# Designing a minibinder for a Pseudomonas DUF2513 protein

The target is a DUF2513 domain-containing protein from Pseudomonas.

Target sequence: MVRDKNFAKSILQFVEMHDQSRGVNTDMAKLALINYPAMGDSFNYHLDLLVGGGYLRREFTADHAQSFLLLTWTGHDLLETL

Starting binder: MSIEELIEEIEEILAKNPDKKDIEKILKLLEEIYEELEKAGSFKQVAQAKLLIEFVKKNQDNPELIIEAVKMFIEKLRRSQ

Every structure here, and every judgement that binding rises, falls or holds steady, is computed rather than measured.

## Binder helix 3 and the target's loops

Problem 1. For the binder variant N59Y+R79A, which way does binding move?

Solution. Upward: predicted binding improves, and this variant becomes the current lead. On helix 3, N59 only grazes target D27 and Q66. Tyrosine lies against both and hydrogen-bonds to target N25 and D27. Position 79 makes no lasting contact, so the tyrosine's reach and hydroxyl are the likelier cause.

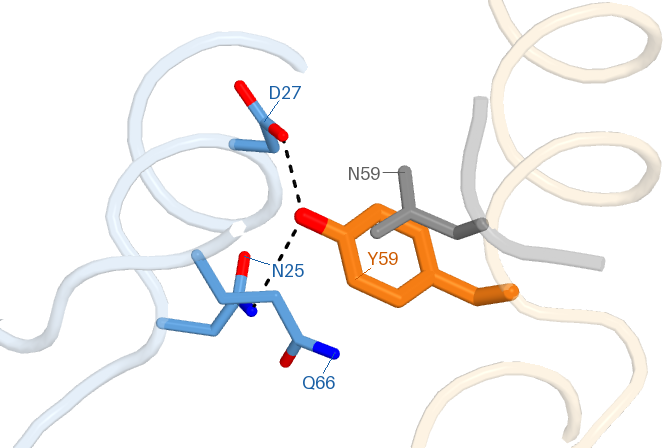
N59Y beside target N25, D27 and Q66, with the old side chain gray, the new one orange and target residues blue. These views use one predicted model apiece and draw its polar contacts as dashes; the text follows the consensus of the predictions, so the two can differ.

Problem 2. Following K44E+Q48K, how does the binder compare with the current lead?

Solution. It is predicted to bind better, and both edits stay. Binder Q48 hydrogen-bonds to target N35, whereas lysine reaches the backbone of target L31 and I34, where carbonyl oxygens would suit its positive charge. E44 keeps the old lysine's contact with target N35 and adds Y36. Either edit could contribute.

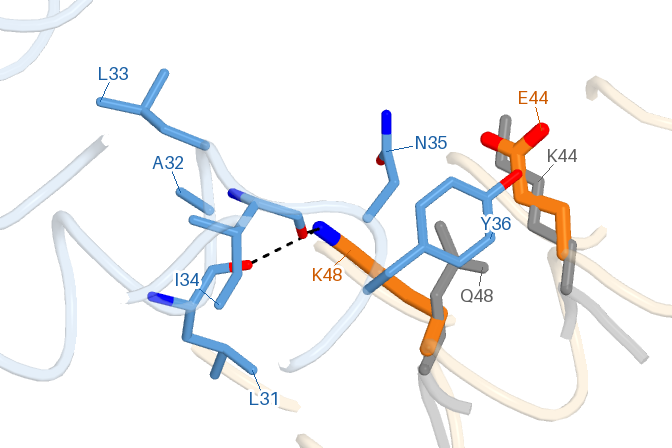
Q48K and K44E with target L31, I34, N35 and Y36.

Problem 3. How does Y59R+K76V affect the thermodynamic favourability of binding?

Solution. Predicted favourability drops sharply, and the edits are discarded. Arginine removes the ring that rests against target D27 and Q66. On helix 4, valine cannot repeat K76's hydrogen bond to the target A32 backbone. The complex cannot be modelled reliably, so the new contacts are unknown.

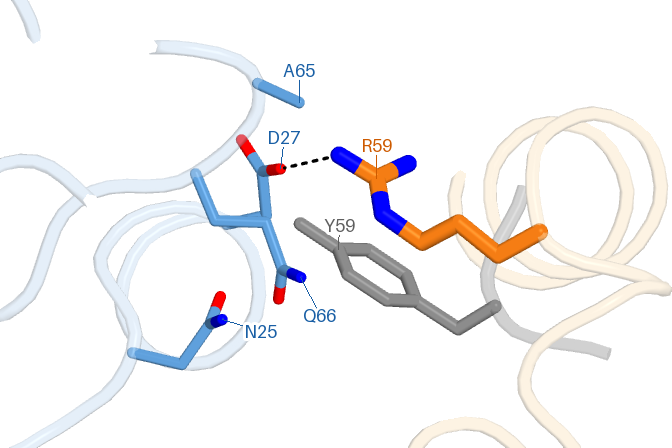
Y59R with target N25, D27, A65 and Q66.

Problem 4. In which direction does D19N+I23V+A47S+K76F shift binding?

Solution. Modelled binding improves, and all four edits carry forward. Binder positions 19 and 23 lie outside the interface. S47 keeps alanine's contact with target Y36, while binder K48 gains a hydrogen bond to target N35. F76 gives up the bond to target A32 and just brushes N35, so that bond appears dispensable. No single edit can be credited.

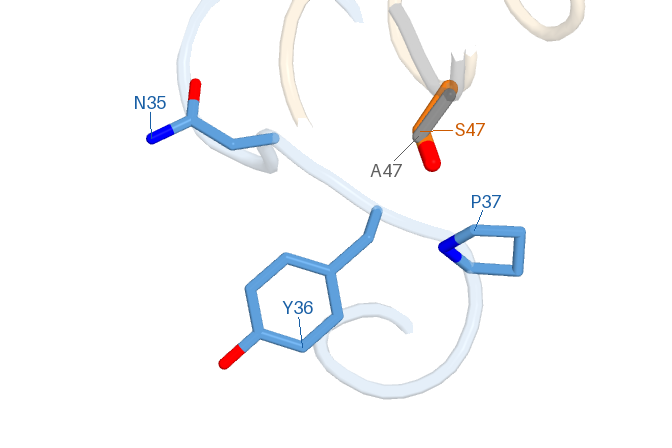
A47S with target N35, Y36 and P37.

## The hydrophobic centre

Problem 5. How does L51I+F55Y compare with the current lead?

Solution. It is predicted to bind far worse and is dropped. On helix 3, I51 still meets target I34 and Y36 and adds L31, while Y55 keeps phenylalanine's partners, target D27, M28 and L31. However, binder L65 loses target N25 and M28. Isoleucine's branching or a partly buried hydroxyl may disturb the fit, but the contacts explain little of so large a decline.

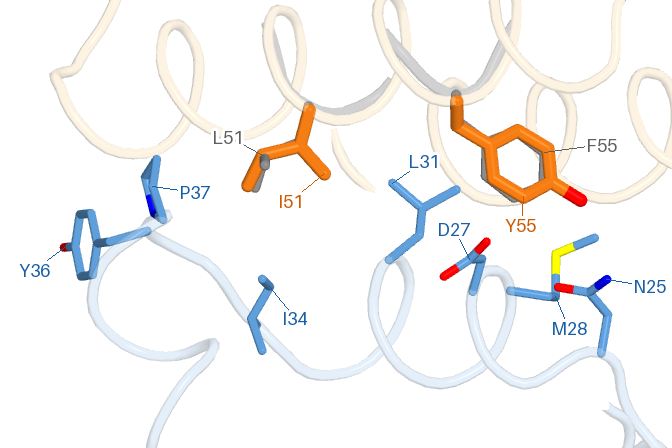
L51I and F55Y with target D27, M28, L31, I34 and Y36.

Problem 6. What does E44D+L52K+F55I+A69I do to the favourability of binding?

Solution. It falls steeply in the prediction, so the current lead stands. K52, replacing a leucine that skims target L31, hydrogen-bonds to target N35 and the L31 and I34 backbone, while binder K48 loses its bond to L31. The shorter D44 loses target N35, and I55 exchanges target M28 for K30. I69, like alanine, meets target M28. The binder shifts position, and its new bonds apparently cannot offset the disruption.

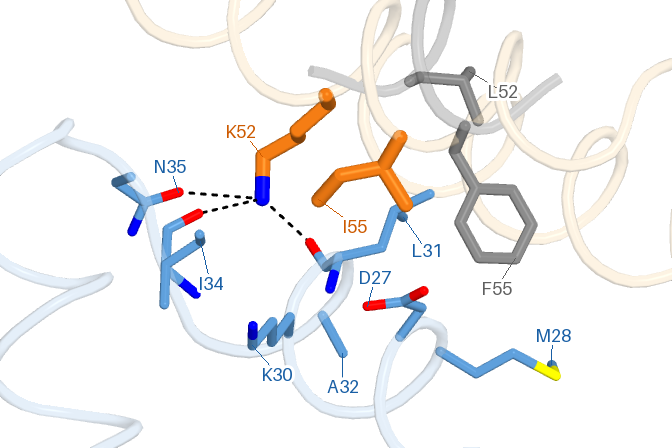
F55I and L52K with target D27, M28, K30, L31, I34 and N35.

Problem 7. For E38Q+L51E, which way does binding move?

Solution. Downward: predicted binding deteriorates, and neither edit stays. Binder L51 nestles against target I34 and Y36, but glutamate only grazes L31, and binder S47 also loses target Y36. Position 38 makes no contact, so the probable cause is a charge placed in a hydrophobic patch.

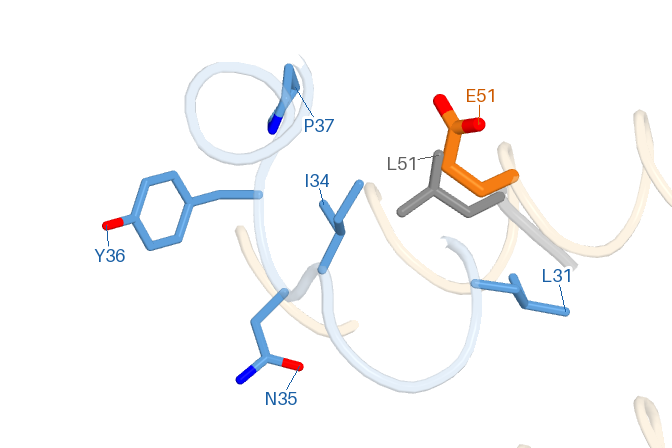
L51E with target L31, I34, Y36 and P37.

## The rim of the interface

Problem 8. Following N17R+E32R+E68K, how does the binder compare with the current lead?

Solution. It is expected to bind comparably, and the current lead is retained. Binder positions 17 and 32 do not engage the target. On helix 4, E68 rests against target M28, whereas lysine only brushes M28 and Q20. Tolerance of this charge reversal suggests a minor contact.

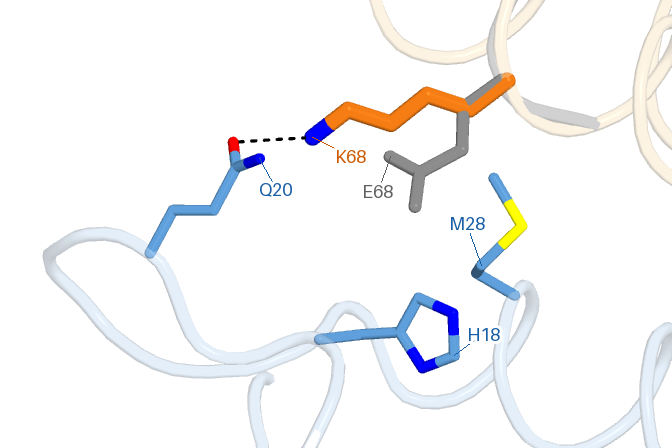
E68K with target H18, Q20 and M28.

Problem 9. How is the favourability of binding affected by E31D+S42M+F43H?

Solution. Computed favourability goes up, and this variant becomes the current lead. Binder positions 31 and 42 make no lasting contact, and H43 gives up phenylalanine's contact with target Y36. Nearby, binder E44 gains a hydrogen bond to target N35 and a contact with Y36, and binder S47 bonds to the N35 backbone. The benefit may be indirect, with the start of helix 3 settling better against this loop.

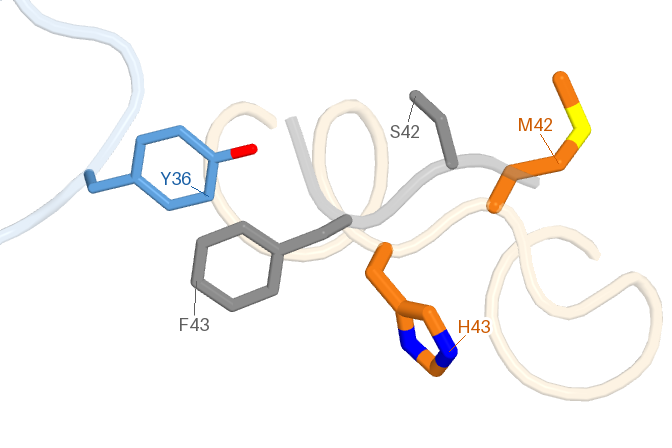
F43H and S42M with target Y36.

Problem 10. In which direction does E44D+L52Q+Y59Q+A69P shift binding?

Solution. Predicted binding deteriorates greatly, and the edits are discarded. They shorten binder E44, a partner of target N35, put a polar group beside target L31, and remove the tyrosine bonded to target N25 and D27. Proline may also distort helix 4 where it faces target M28. No dependable arrangement of the complex emerges, so these remain possibilities.

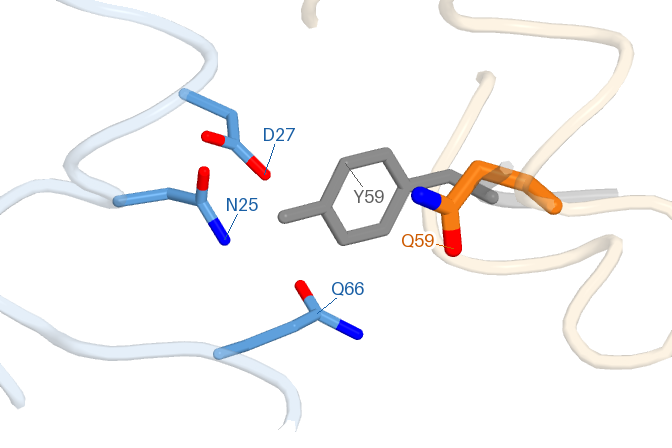
Y59Q with target N25, D27 and Q66.

## The contact face of helix 3

Problem 11. How does L51F+F55L+K58L+A69M compare with the current lead?

Solution. It is modelled to bind far worse and is rejected. F51 meets target K30 and L31 instead of leucine's stretch from I34 to P37. L55 loses target M28, and L58 cannot form lysine's salt bridge with target D27. M69 extends its contact from target M28 to D27 and L31, but binder E44 and S47 lose their bonds to target N35. Added hydrophobic surface seems a poor substitute for matching shape and charge.

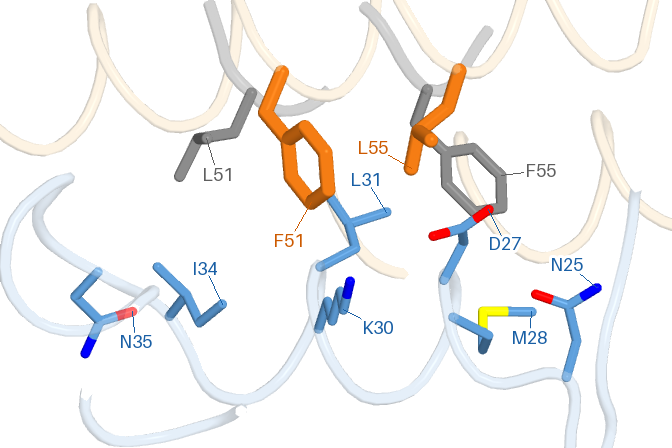
L51F and F55L with target D27, M28, K30, L31 and I34.

Problem 12. What does S47W+L52I do to the favourability of binding?

Solution. It is predicted to fall a long way, and neither edit stays. I52 keeps leucine's contact with target L31. W47 spreads over target N35, Y36 and P37 but loses serine's backbone hydrogen bond, while binder E44 loses its bond to N35 and its contact with Y36. The large ring may crowd its neighbours off the loop.

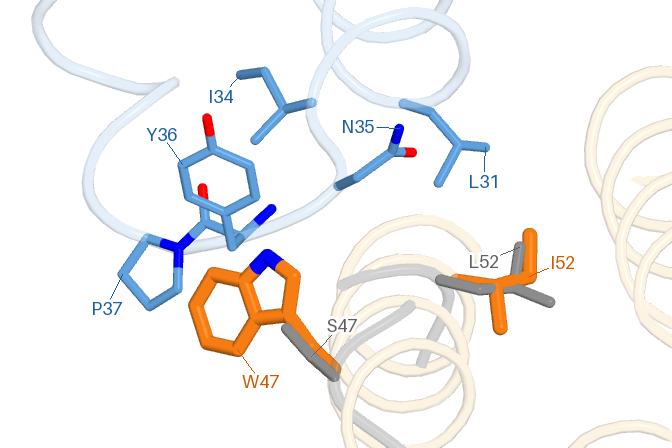
S47W and L52I with target L31, N35, Y36 and P37.

Problem 13. For Y59Q+E68A, which way does binding move?

Solution. Predicted binding declines, so the current lead stands. Q59 hydrogen-bonds to target D27 and Q66 but lacks tyrosine's packing and its bond to N25. A68 only skims target M28, and binder M72 trades target F14 and M28 for L31. Since weakening position 68's contact is tolerated in trial 8, the missing ring is the likelier cause.

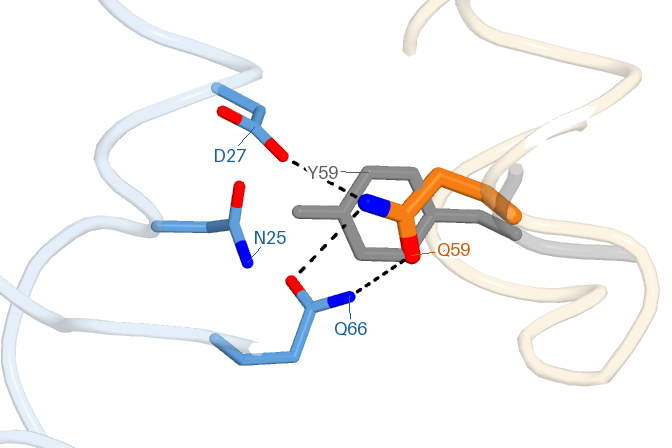
Y59Q with target N25, D27 and Q66.

Problem 14. Following S47A+K48R, how does the binder compare with the current lead?

Solution. It is expected to bind much worse and is set aside. A47 touches target Y36 and P37 but has no hydroxyl for the N35 backbone. R48 keeps a hydrogen bond to target N35 but loses lysine's bonds to the L31 and I34 backbone, and binder E44 loses its bond to N35. Arginine's broad tip may fit poorly here despite its equal charge, though the alanine could share responsibility.

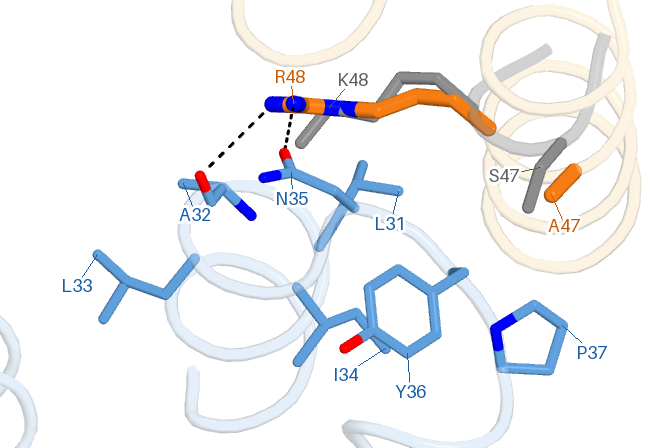
K48R and S47A with target L31, I34, N35 and Y36.

## From helix 1 to the target's Y36 loop

Problem 15. How is the favourability of binding affected by E12K+P18L?

Solution. It is essentially unaffected in the prediction, and the edits are not kept. Neither binder position 12, on helix 1, nor position 18, in the following loop, engages the target before or after, which probably explains the tolerance.

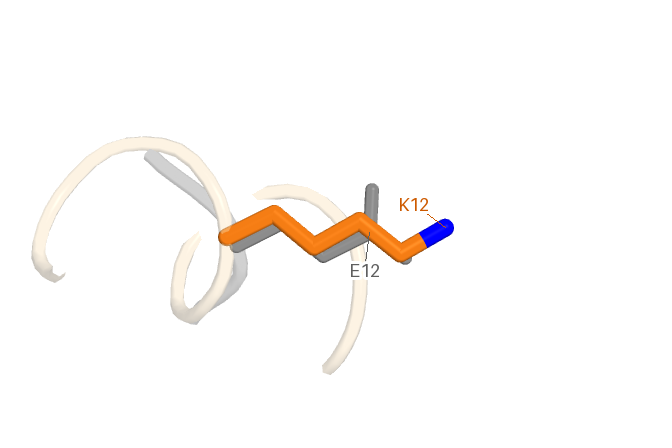
E12K, with no target residue close enough to draw.

Problem 16. In which direction does E5S+E54G+I67T shift binding?

Solution. Predicted binding stays about level, and the current lead remains. These positions, on binder helices 1, 3 and 4, make no lasting contact in either form. Binder E68 loses target M28, again suggesting that this contact matters little.

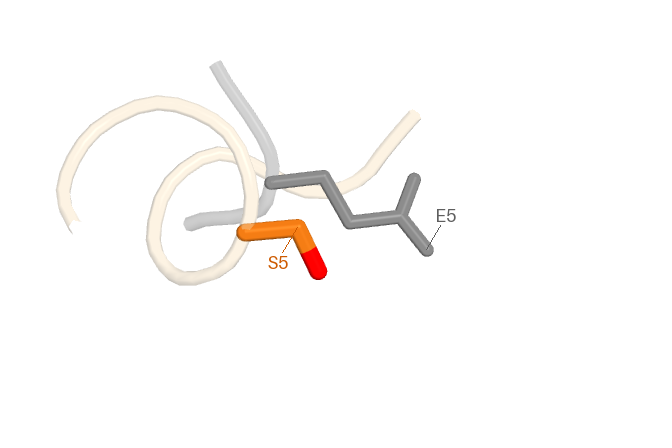
E5S, with no target residue close enough to draw.

Problem 17. How does S47K+L51V compare with the current lead?

Solution. It is predicted to bind far worse and is discarded. K47 still touches target Y36 but loses serine's bond to the N35 backbone. The smaller V51 keeps target I34, Y36 and P37 but trades N35 for L31. Binder E44 loses its hold on target N35 and Y36, suggesting that the pair loosens this end of the interface.

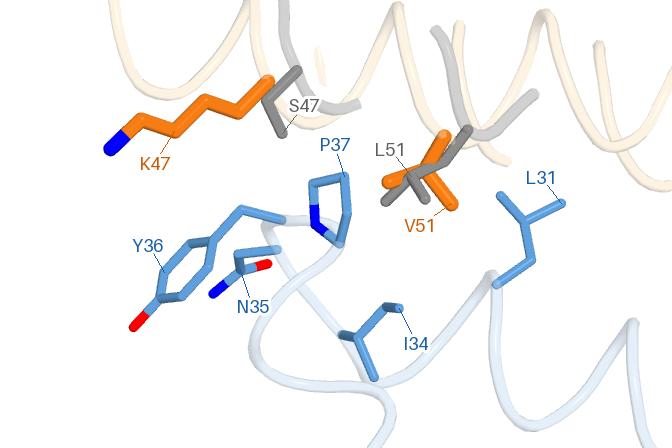
L51V and S47K with target L31, I34, N35, Y36 and P37.

## What this target wants from a binder

The best design comes from trial 9, combines the edits of trials 1, 2, 4 and 9, and is predicted to bind far better than the starting binder.

Final binder: MSIEELIEEIEEILAKNPNKKDVEKILKLLDEIYEELEKAGMHEQVSKAKLLIEFVKKYQDNPELIIEAVKMFIEFLRASQ

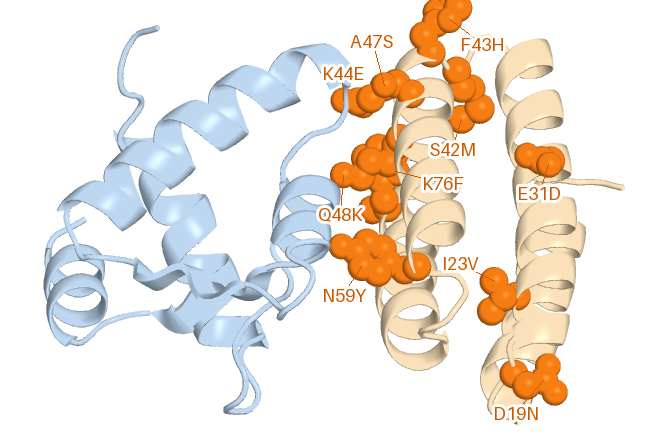
The final complex, with the target pale blue, the binder pale orange and side chains that differ from the start as orange spheres.

The predictions favor a hydrophobic centre on helix 3 with polar anchors at both ends. Because edits come in groups, each preference is an inference.

In the centre, they favor leucine at binder position 51 against target I34 to P37, leucine at 52 against L31, and phenylalanine at 55 against D27, M28 and L31. Binder L65, A69 and M72 on helix 4 add nonpolar cover for target M28.

Around target N35, they favor a long acidic side chain at 44 (glutamate), a small hydroxyl at 47 (serine), and lysine at 48 to reach the L31 and I34 backbone. At the other end, binder K58 pairs with target D27, and tyrosine at 59 combines ring packing with hydrogen bonds to target N25 and D27.

The predictions disfavor charge at 51, bulk at 47, loss of the ring at 59, and designs that break the bonds to target N35. Even conservative swaps at 48, 51 and 55 appear in variants with much weaker predicted binding. Position 68 and many positions outside the interface seem to allow more freedom.